# Designing a minibinder against a CBS domain protein from Rhodospirillales

Target sequence: MTVQAILNVKGSDVVSVLPGERIAGAVRLMMTHGIGAVLVRDEIGVVVGILSERDVMRALAREGAACLDASVASLATRDVICCQPEDGIGHVMGLMTRGRFRHLPVMRDGTLAGLVSIGDIVKHRLAEVETEARSLREYVATG

Starting binder sequence: GESDIDFFVSLFFFFARRLLDTLLELGGANSGSETYKSFEKVAKDIVKKLPEAFKEFLKGKISSEELFSVFESFFDKFDEQFDRI

Backbone model:
Amino acid sequence: MTVQAILNVKGSDVVSVLPGERIAGAVRLMMTHGIGAVLVRDEIGVVVGILSERDVMRALAREGAACLDASVASLATRDVICCQPEDGIGHVMGLMTRGRFRHLPVMRDGTLAGLVSIGDIVKHRLAEVETEARSLREYVATG
Amino acid sequence: GESDIDFFVSLFFFFARRLLDTLLELGGANSGSETYKSFEKVAKDIVKKLPEAFKEFLKGKISSEELFSVFESFFDKFDEQFDRI
């Protein structure tokens, strides 16, 4: 199972904001789209950061509602770890666990191909295990 | 103003719902493990503690910083359990 298989199911569209966008605006996009992170992309589409619900919650706990008026650039994680469509979901899950990342951009030849979350990884792993169990039951039943 | 309060309330419950949904999804994937039991425990704590913290905030007894600090502590608990998978 590869990252490409996840993108084939969830889609490749990624919600993004410019670095100058207000954190409140980014949160409204998260709420509208039902997602836990947005990418930060410059005017030519280069990924320069990621802002997650966790980042926002930490800022709210530290600074209160005043943080919502600050720019996304002031809070977003700039050292974004990415994966490739060909990566196995086990490899990506390892990256997320070891690095404490919940979301990874998917890059193909320097171009954004999508975004995968830990929830996506777990969902597809569960489906994979269920398929294996069904195949084993069929094999036992015929053998 | 009132619109600011409405946005603040919506944001609080949006993040709370997302955390609970994630815990339930991960709990299902890890059924029968110690990790599953700990995700369920975190979910029960959220359902019990976050509404009470929100009521205290509305009564003016705690600040918005204090409210979101309680919420952040559940993200920390989530991270601790997640690292065990």

All structures here were predicted, and every binding outcome was computed from their interfaces rather than measured.

## The binder's faces on helices 1 and 3

The first step, F68W+D79Q, ranked far worse than the starting design, which served as the baseline. Binder Phe68 had rested against target Met57, Leu60 and Ala61, while binder Asp79 formed salt bridges with target Arg54 and Arg102. The variant could not be placed reliably on the target. Either the larger ring or the lost charge could have been responsible.

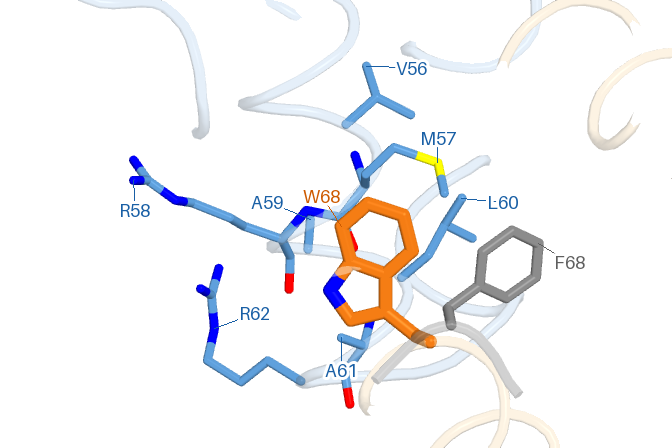
F68W near target Met57, Leu60 and Ala61, laid onto the earlier design's pose, with the old side chain gray, the new one orange and target residues blue. The close-ups each come from a single predicted structure, whose polar contacts are dashed; the discussion ignores those that don't recur across predictions.

With F82H, predicted affinity fell. Binder Phe82 had lain against target Ile118, and the histidine variant had no dependable binding mode. A smaller, more polar ring was probably a poor partner for that aliphatic side chain.

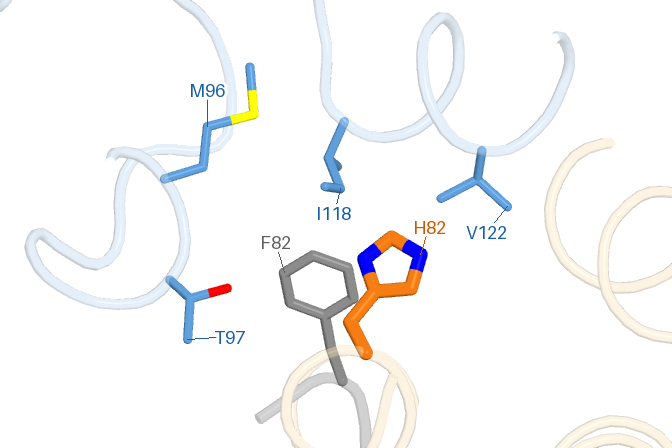
F82H with target Met96, Thr97, Ile118 and Val122.

F14L+D83H scored far below the baseline. Binder Phe14 had covered target Met30, Met31 and Gly34, and binder Asp83 had paired with target Arg100. The resulting complex was too uncertain to read, so the loss of the flat ring could not be separated from the loss of the acid.

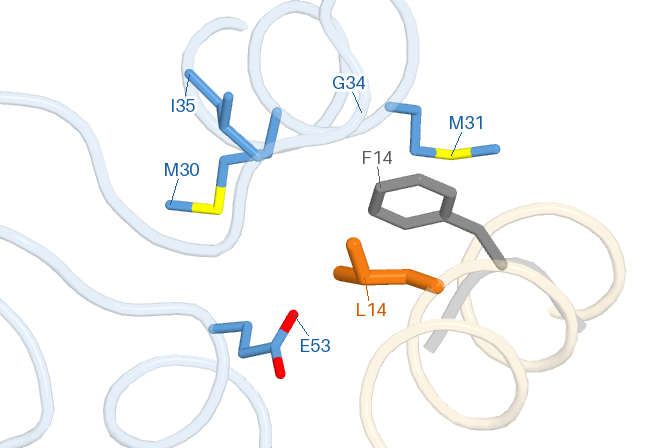
F14L beside target Met30, Met31 and Gly34.

F14D+D79S was computed to be strongly unfavorable and likewise gave no trustworthy arrangement. It put a charge where binder Phe14 had met the target's methionines, and removed the binder carboxylate that had engaged target Arg54 and Arg102. Both changes were plausible liabilities.

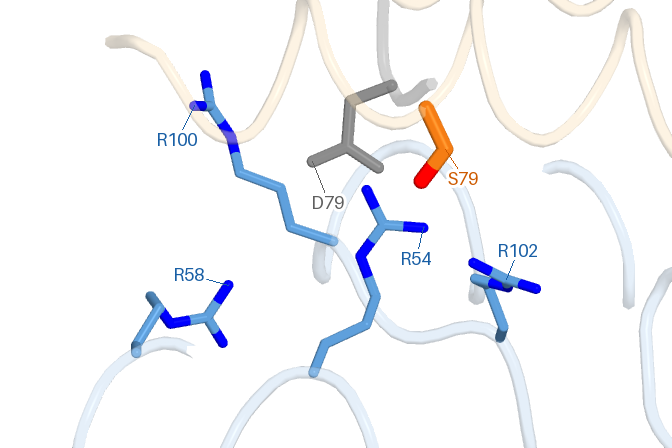
D79S with target Arg54, Arg58, Arg100 and Arg102.

## The surface around target Val27 and Met57

Predicted affinity dropped steeply with F75A. Binder Phe75 had touched target Met57, and with alanine there the binder found no well-defined position. A methyl group presumably offered too little, since it could neither reach far across the interface nor make polar interactions.

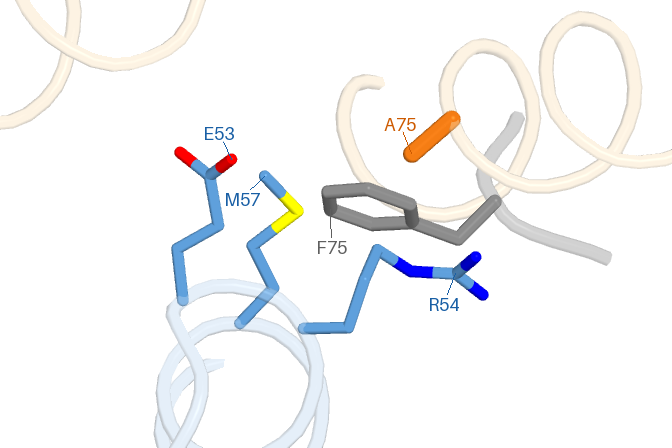
F75A near target Glu53, Arg54 and Met57.

L11Q also ranked far worse. Binder Leu11 had been in contact with target Val27, and the glutamine variant's placement was uncertain. An amide on this hydrophobic surface would probably have given up water without finding hydrogen-bond partners in return.

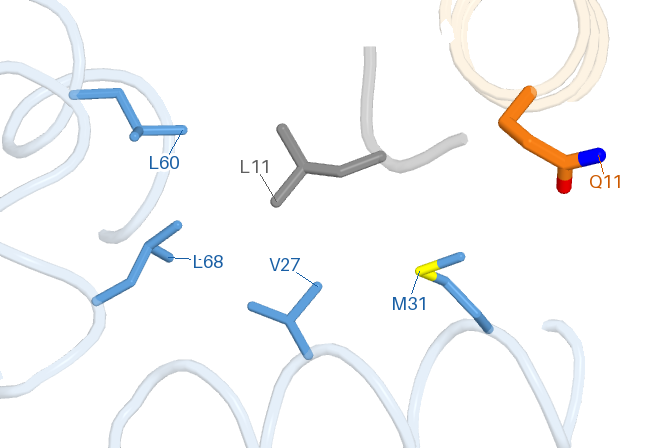
L11Q, laid onto the earlier design's pose, with target Val27, Met31, Leu60 and Leu68.

The next replacement, F7K, scored below the baseline. Binder Phe7 had nestled among target Ala24, Val27, Arg28 and Leu68. No convincing complex emerged with lysine, which lacked the ring's broad nonpolar face and may have been repelled by target Arg28.

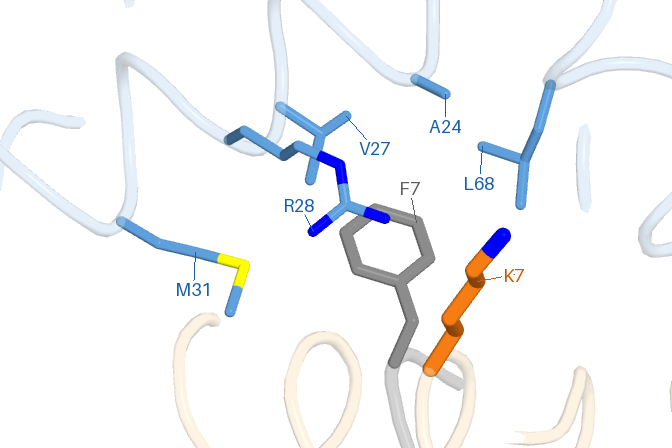
F7K, laid onto the earlier design's pose, among target Ala24, Val27, Arg28 and Leu68.

For F15E, the computed effect was very unfavorable. Binder Phe15 had sat against target Glu53, Val56 and Met57, and the variant's docking was unresolved. Glutamate would have brought a charge onto the nonpolar residues and close to another acid, which suggested that this site suited a hydrophobic side chain.

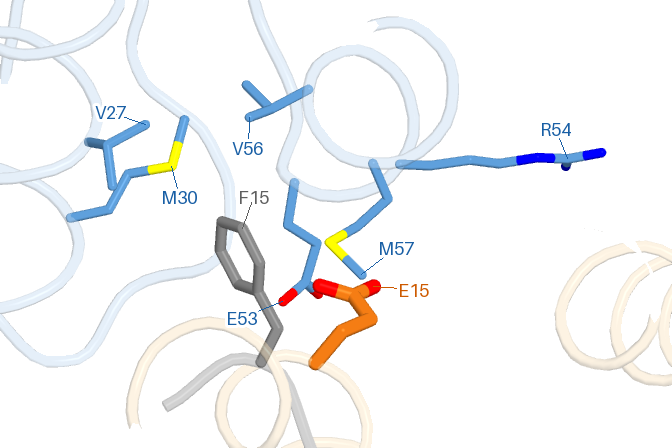
F15E, laid onto the earlier design's pose, near target Glu53, Val56 and Met57.

F71L ranked far better and became the new baseline. Binder Leu71 met target Met57, just as the phenylalanine had. Nearby, binder Glu72 gained contact with that methionine and binder Phe68 lost it, while the salt bridge from binder Asp83 to target Arg100 disappeared. The smaller side chain may have let helix 3 settle more comfortably, although the contacts did not account for so large a gain.

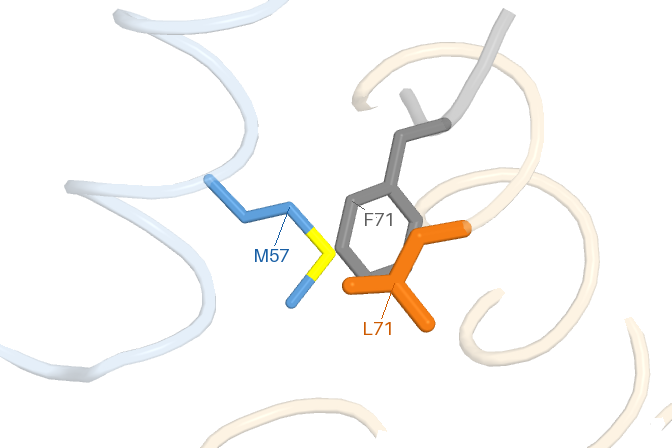
F71L next to target Met57.

## Target Arg54 and the helix bearing Val122

D76E+D79Q sent predicted affinity far below that of the new baseline. Binder Asp76 had formed a salt bridge with target Arg54, and binder Asp79 with both target Arg54 and Arg102. The variant lacked a credible binding geometry. One acid had been lengthened and the other neutralized, and either change could have upset the pairing with the arginines.

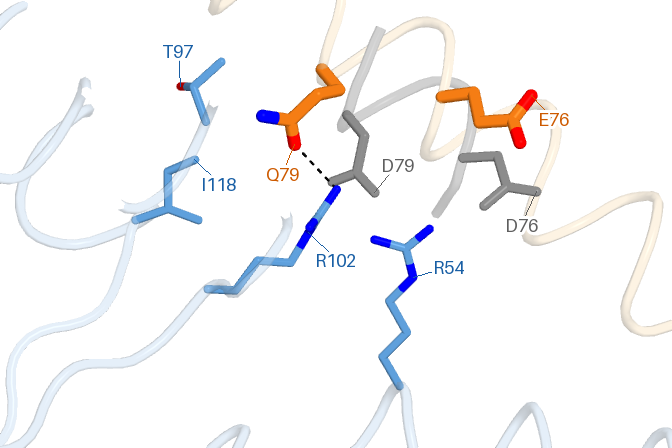
D76E+D79Q with target Arg54, Thr97, Arg102 and Ile118.

The pair E25L+N30V ranked worse. Binder Glu25 had made a salt bridge with target Lys123, whereas leucine lay against target Val122 and Lys123. Binder Asn30 had touched target Leu126, but valine made no lasting contact. Elsewhere, binder Phe82 reached target Arg102, while binder Glu65, Phe75 and Phe78 lost target Glu63, Glu53 and Ile118, respectively. The cost could not be assigned to one replacement.

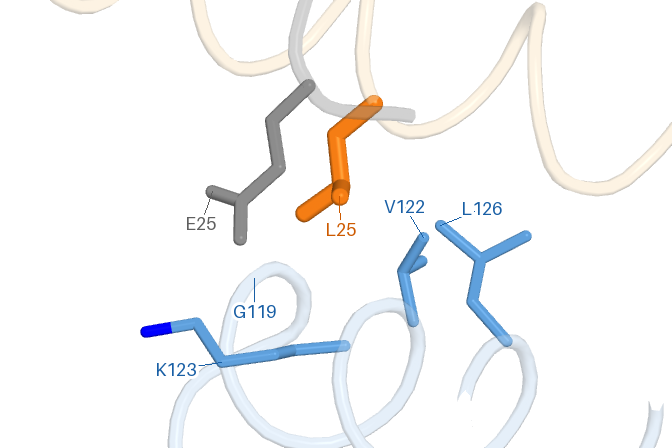
E25L with target Gly119, Val122, Lys123 and Leu126.

T22L+E25L scored above the baseline and was carried forward. Binder Thr22 had made no consistent contact, but now both Leu22 and Leu25 leaned on target Val122. Added hydrophobic coverage apparently outweighed the lost salt bridge to target Lys123. Binder Phe7 also gained target Met31, while binder Phe75 left target Glu53 and binder Ile85 left target Met93. Since E25L appeared in both this step and the previous one, the difference lay with its partner, though its own contribution remained unknown.

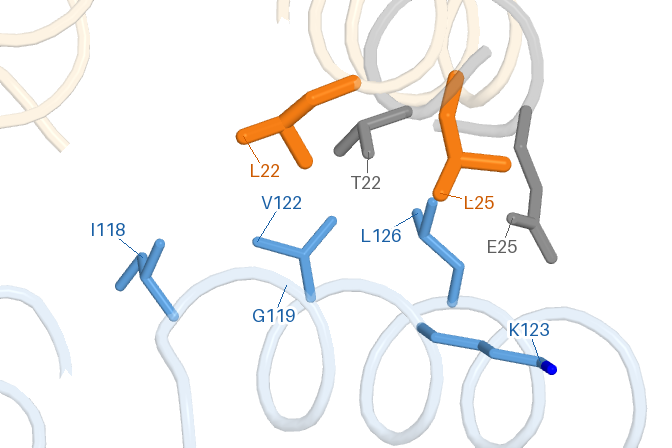
T22L+E25L facing target Ile118, Val122, Lys123 and Leu126.

## Helix 3 and the binder's N terminus

E65P ranked about level with the baseline and was not kept. Binder Glu65 had touched target Ala61, Glu63 and Gly64, of which proline retained only Gly64. The other contacts seemed to matter little, and proline was perhaps tolerated because it sat near the start of helix 3.

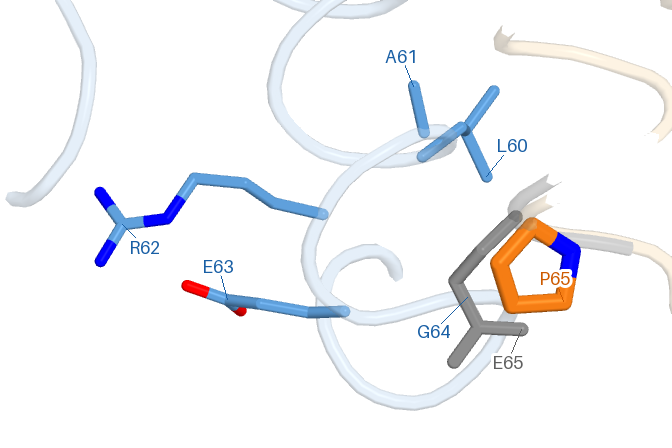
E65P near target Ala61, Glu63 and Gly64.

Predicted affinity rose with F75N, which joined the baseline. Binder Phe75 had by then been lying against target Arg54 and Met57. Asparagine gave up the methionine, stayed against Arg54 and added a hydrogen bond to target Arg102. Binder Glu72 gained a salt bridge to target Arg54, and binder Leu22 shifted from target Val122 to Ile118, among other small rearrangements. An amide could engage the arginines as alanine could not, which may explain the contrast with F75A, although that replacement had been made in an earlier design.

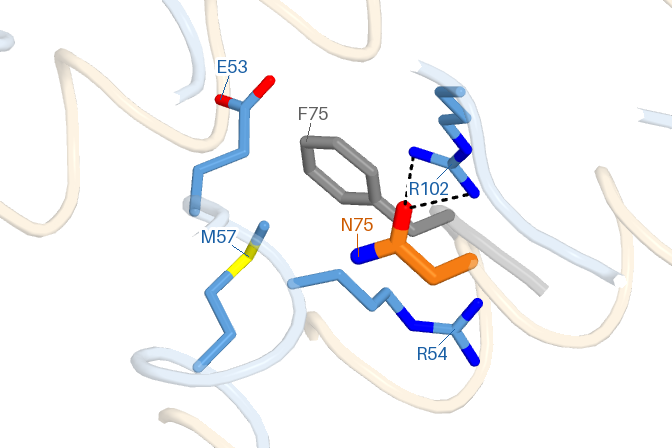
F75N with target Glu53, Arg54, Met57 and Arg102.

S3G left predicted affinity essentially unchanged, and the baseline stood. Position 3 lay in the binder's N-terminal loop, where neither serine nor glycine engaged the target in any sustained way.

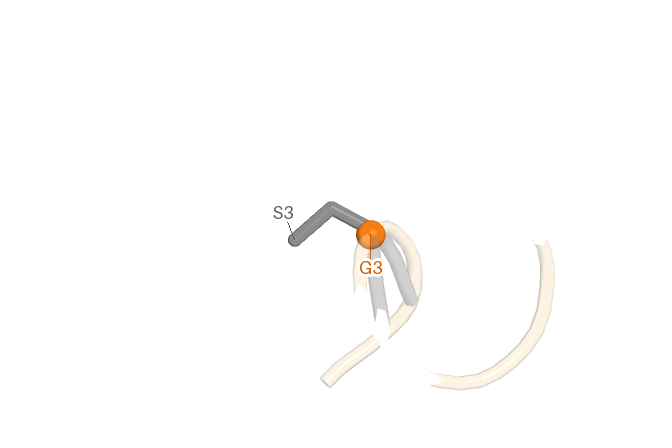
S3G, with no target residue close enough to be drawn.

## The target surface from Met30 to Ala61

F15Y was computed to be highly unfavorable. Like the phenylalanine before it, binder Tyr15 touched target Glu53 and Met57, but it exchanged Val56 for Arg54. Its binder neighbors moved too: Phe8 went from target Ala65 to Met57, Leu11 from target Leu68 to Val56, and Leu22 lost target Ile118. The hydroxyl seemed to displace the ring and disturb the seating of helix 1. Together with F15E, this suggested a site intolerant of polar groups.

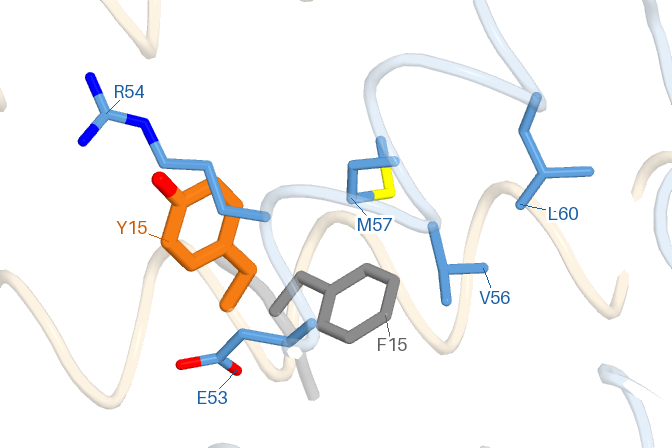
F15Y among target Glu53, Arg54, Val56, Met57 and Leu60.

F14Y+E65P scored about the same as the baseline and was set aside. Binder Tyr14 preserved the ring's contacts with target Met30, Met31 and Gly34, and added hydrogen bonds to the backbone of target Met30 and Ile35. Binder Pro65 kept target Ala61 and Gly64 but not Glu63. Meanwhile, binder Leu25 lost target Lys123, and binder Asp79 lost a salt bridge to target Arg100. The new hydrogen bonds may only have repaid these losses and the cost of desolvating the hydroxyl.

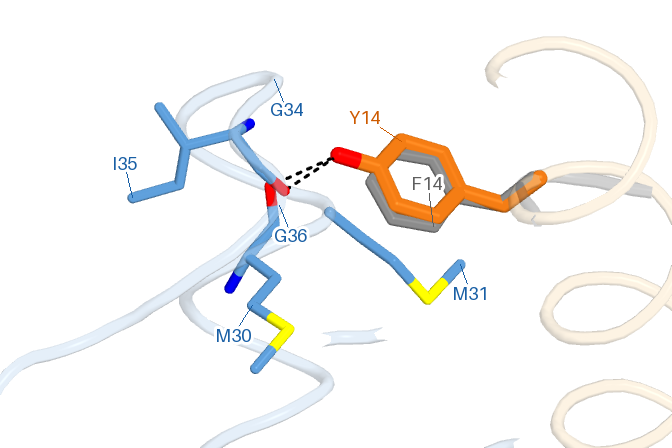
F14Y with target Met30, Met31, Gly34 and Ile35.

With F14Y+D79S, predicted affinity fell sharply. In the baseline, binder Phe14 covered target Met30, Met31 and Gly34, and binder Asp79 bridged target Arg54, Arg100 and Arg102. The variant could not be positioned with any certainty. Because tyrosine had been tolerated in the preceding step, the likelier cause was serine, which left the arginine cluster without that counter-charge.

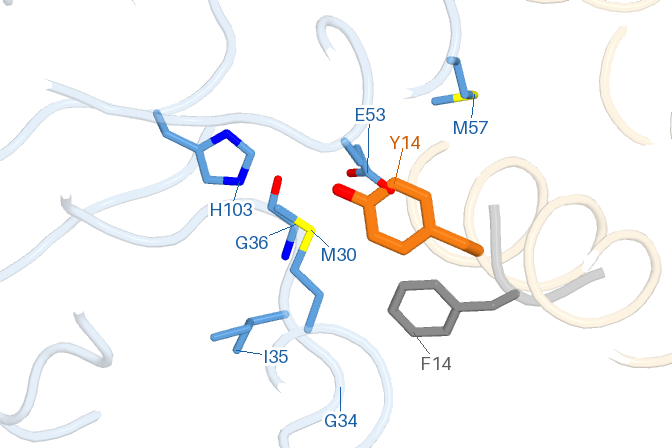
F14Y, laid onto the earlier design's pose, near target Met30, Gly34 and Ile35.

G28K+F68I ranked better and was adopted. Binder Gly28 had not engaged the target, and lysine only grazed target Leu126. Binder Ile68 kept the phenylalanine's contacts with target Leu60 and Ala61 and also reached Met57. Binder Leu11 gained target Leu60 and binder Asp83 gained target Thr97, while binder Phe8, Glu72 and Asp79 lost their links to target Ala65, Arg58 and Arg100, respectively. Isoleucine may have fitted the patch more closely, or lysine may have steadied the helix better than glycine, but neither was tested alone.

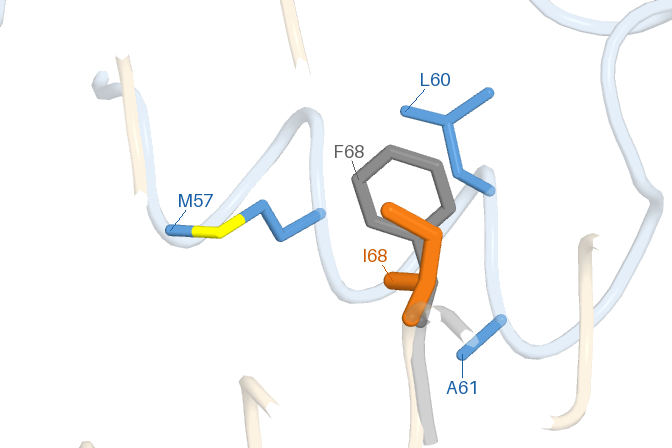
F68I against target Met57, Leu60 and Ala61.

## What this target wants from a binder

The best design overall carried T22L+E25L+G28K+F68I+F71L+F75N. It ranked far better than the start, and its interface was predicted with confidence.

Final binder sequence: GESDIDFFVSLFFFFARRLLDLLLLLGKANSGSETYKSFEKVAKDIVKKLPEAFKEFLKGKISSEELISVLESFNDKFDEQFDRI

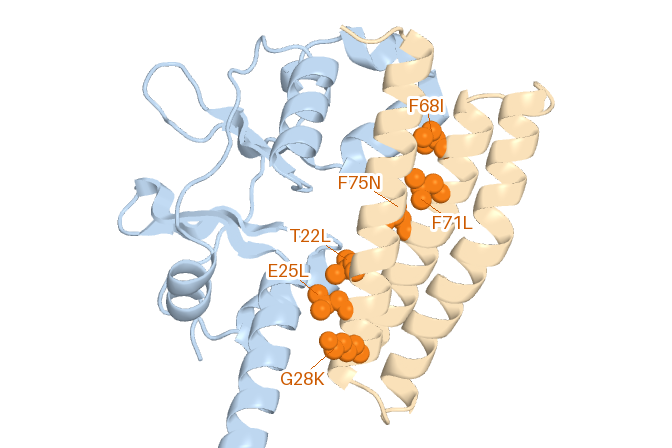
The whole final complex, with the target pale blue, the binder pale orange and the side chains that differ from the start as orange spheres.

The predictions favored a hydrophobic face on helix 1, with binder Phe7, Leu11 and Phe15 covering the target surface around Val27, Val56, Met57 and Leu68. Binder position 14 accommodated either phenylalanine or tyrosine against target Met30, Met31 and Gly34. Around target Met57, Leu60 and Ala61, the preferred designs had aliphatic side chains, namely binder Leu71 and, with less direct evidence, Ile68. Binder Leu22 and Leu25, introduced together, extended the nonpolar coverage to target Ile118 and Val122, and binder Phe82 met target Met93, Thr97 and Ile118.

Opposite target Arg54, Arg100 and Arg102, the predictions favored polar and acidic partners: a hydrogen-bonding asparagine at binder position 75, alongside Glu72, Asp76, Asp79 and Asp83. Every variant lacking Asp79 ranked far worse, though each also carried a second replacement. Binder positions 3 and 65 were indifferent to the changes tried. The predictions argued against polar or charged side chains at binder positions 7, 11 and 15, even a tyrosine at 15, as well as against histidine at 82, alanine at 75 and removing the charge at 79.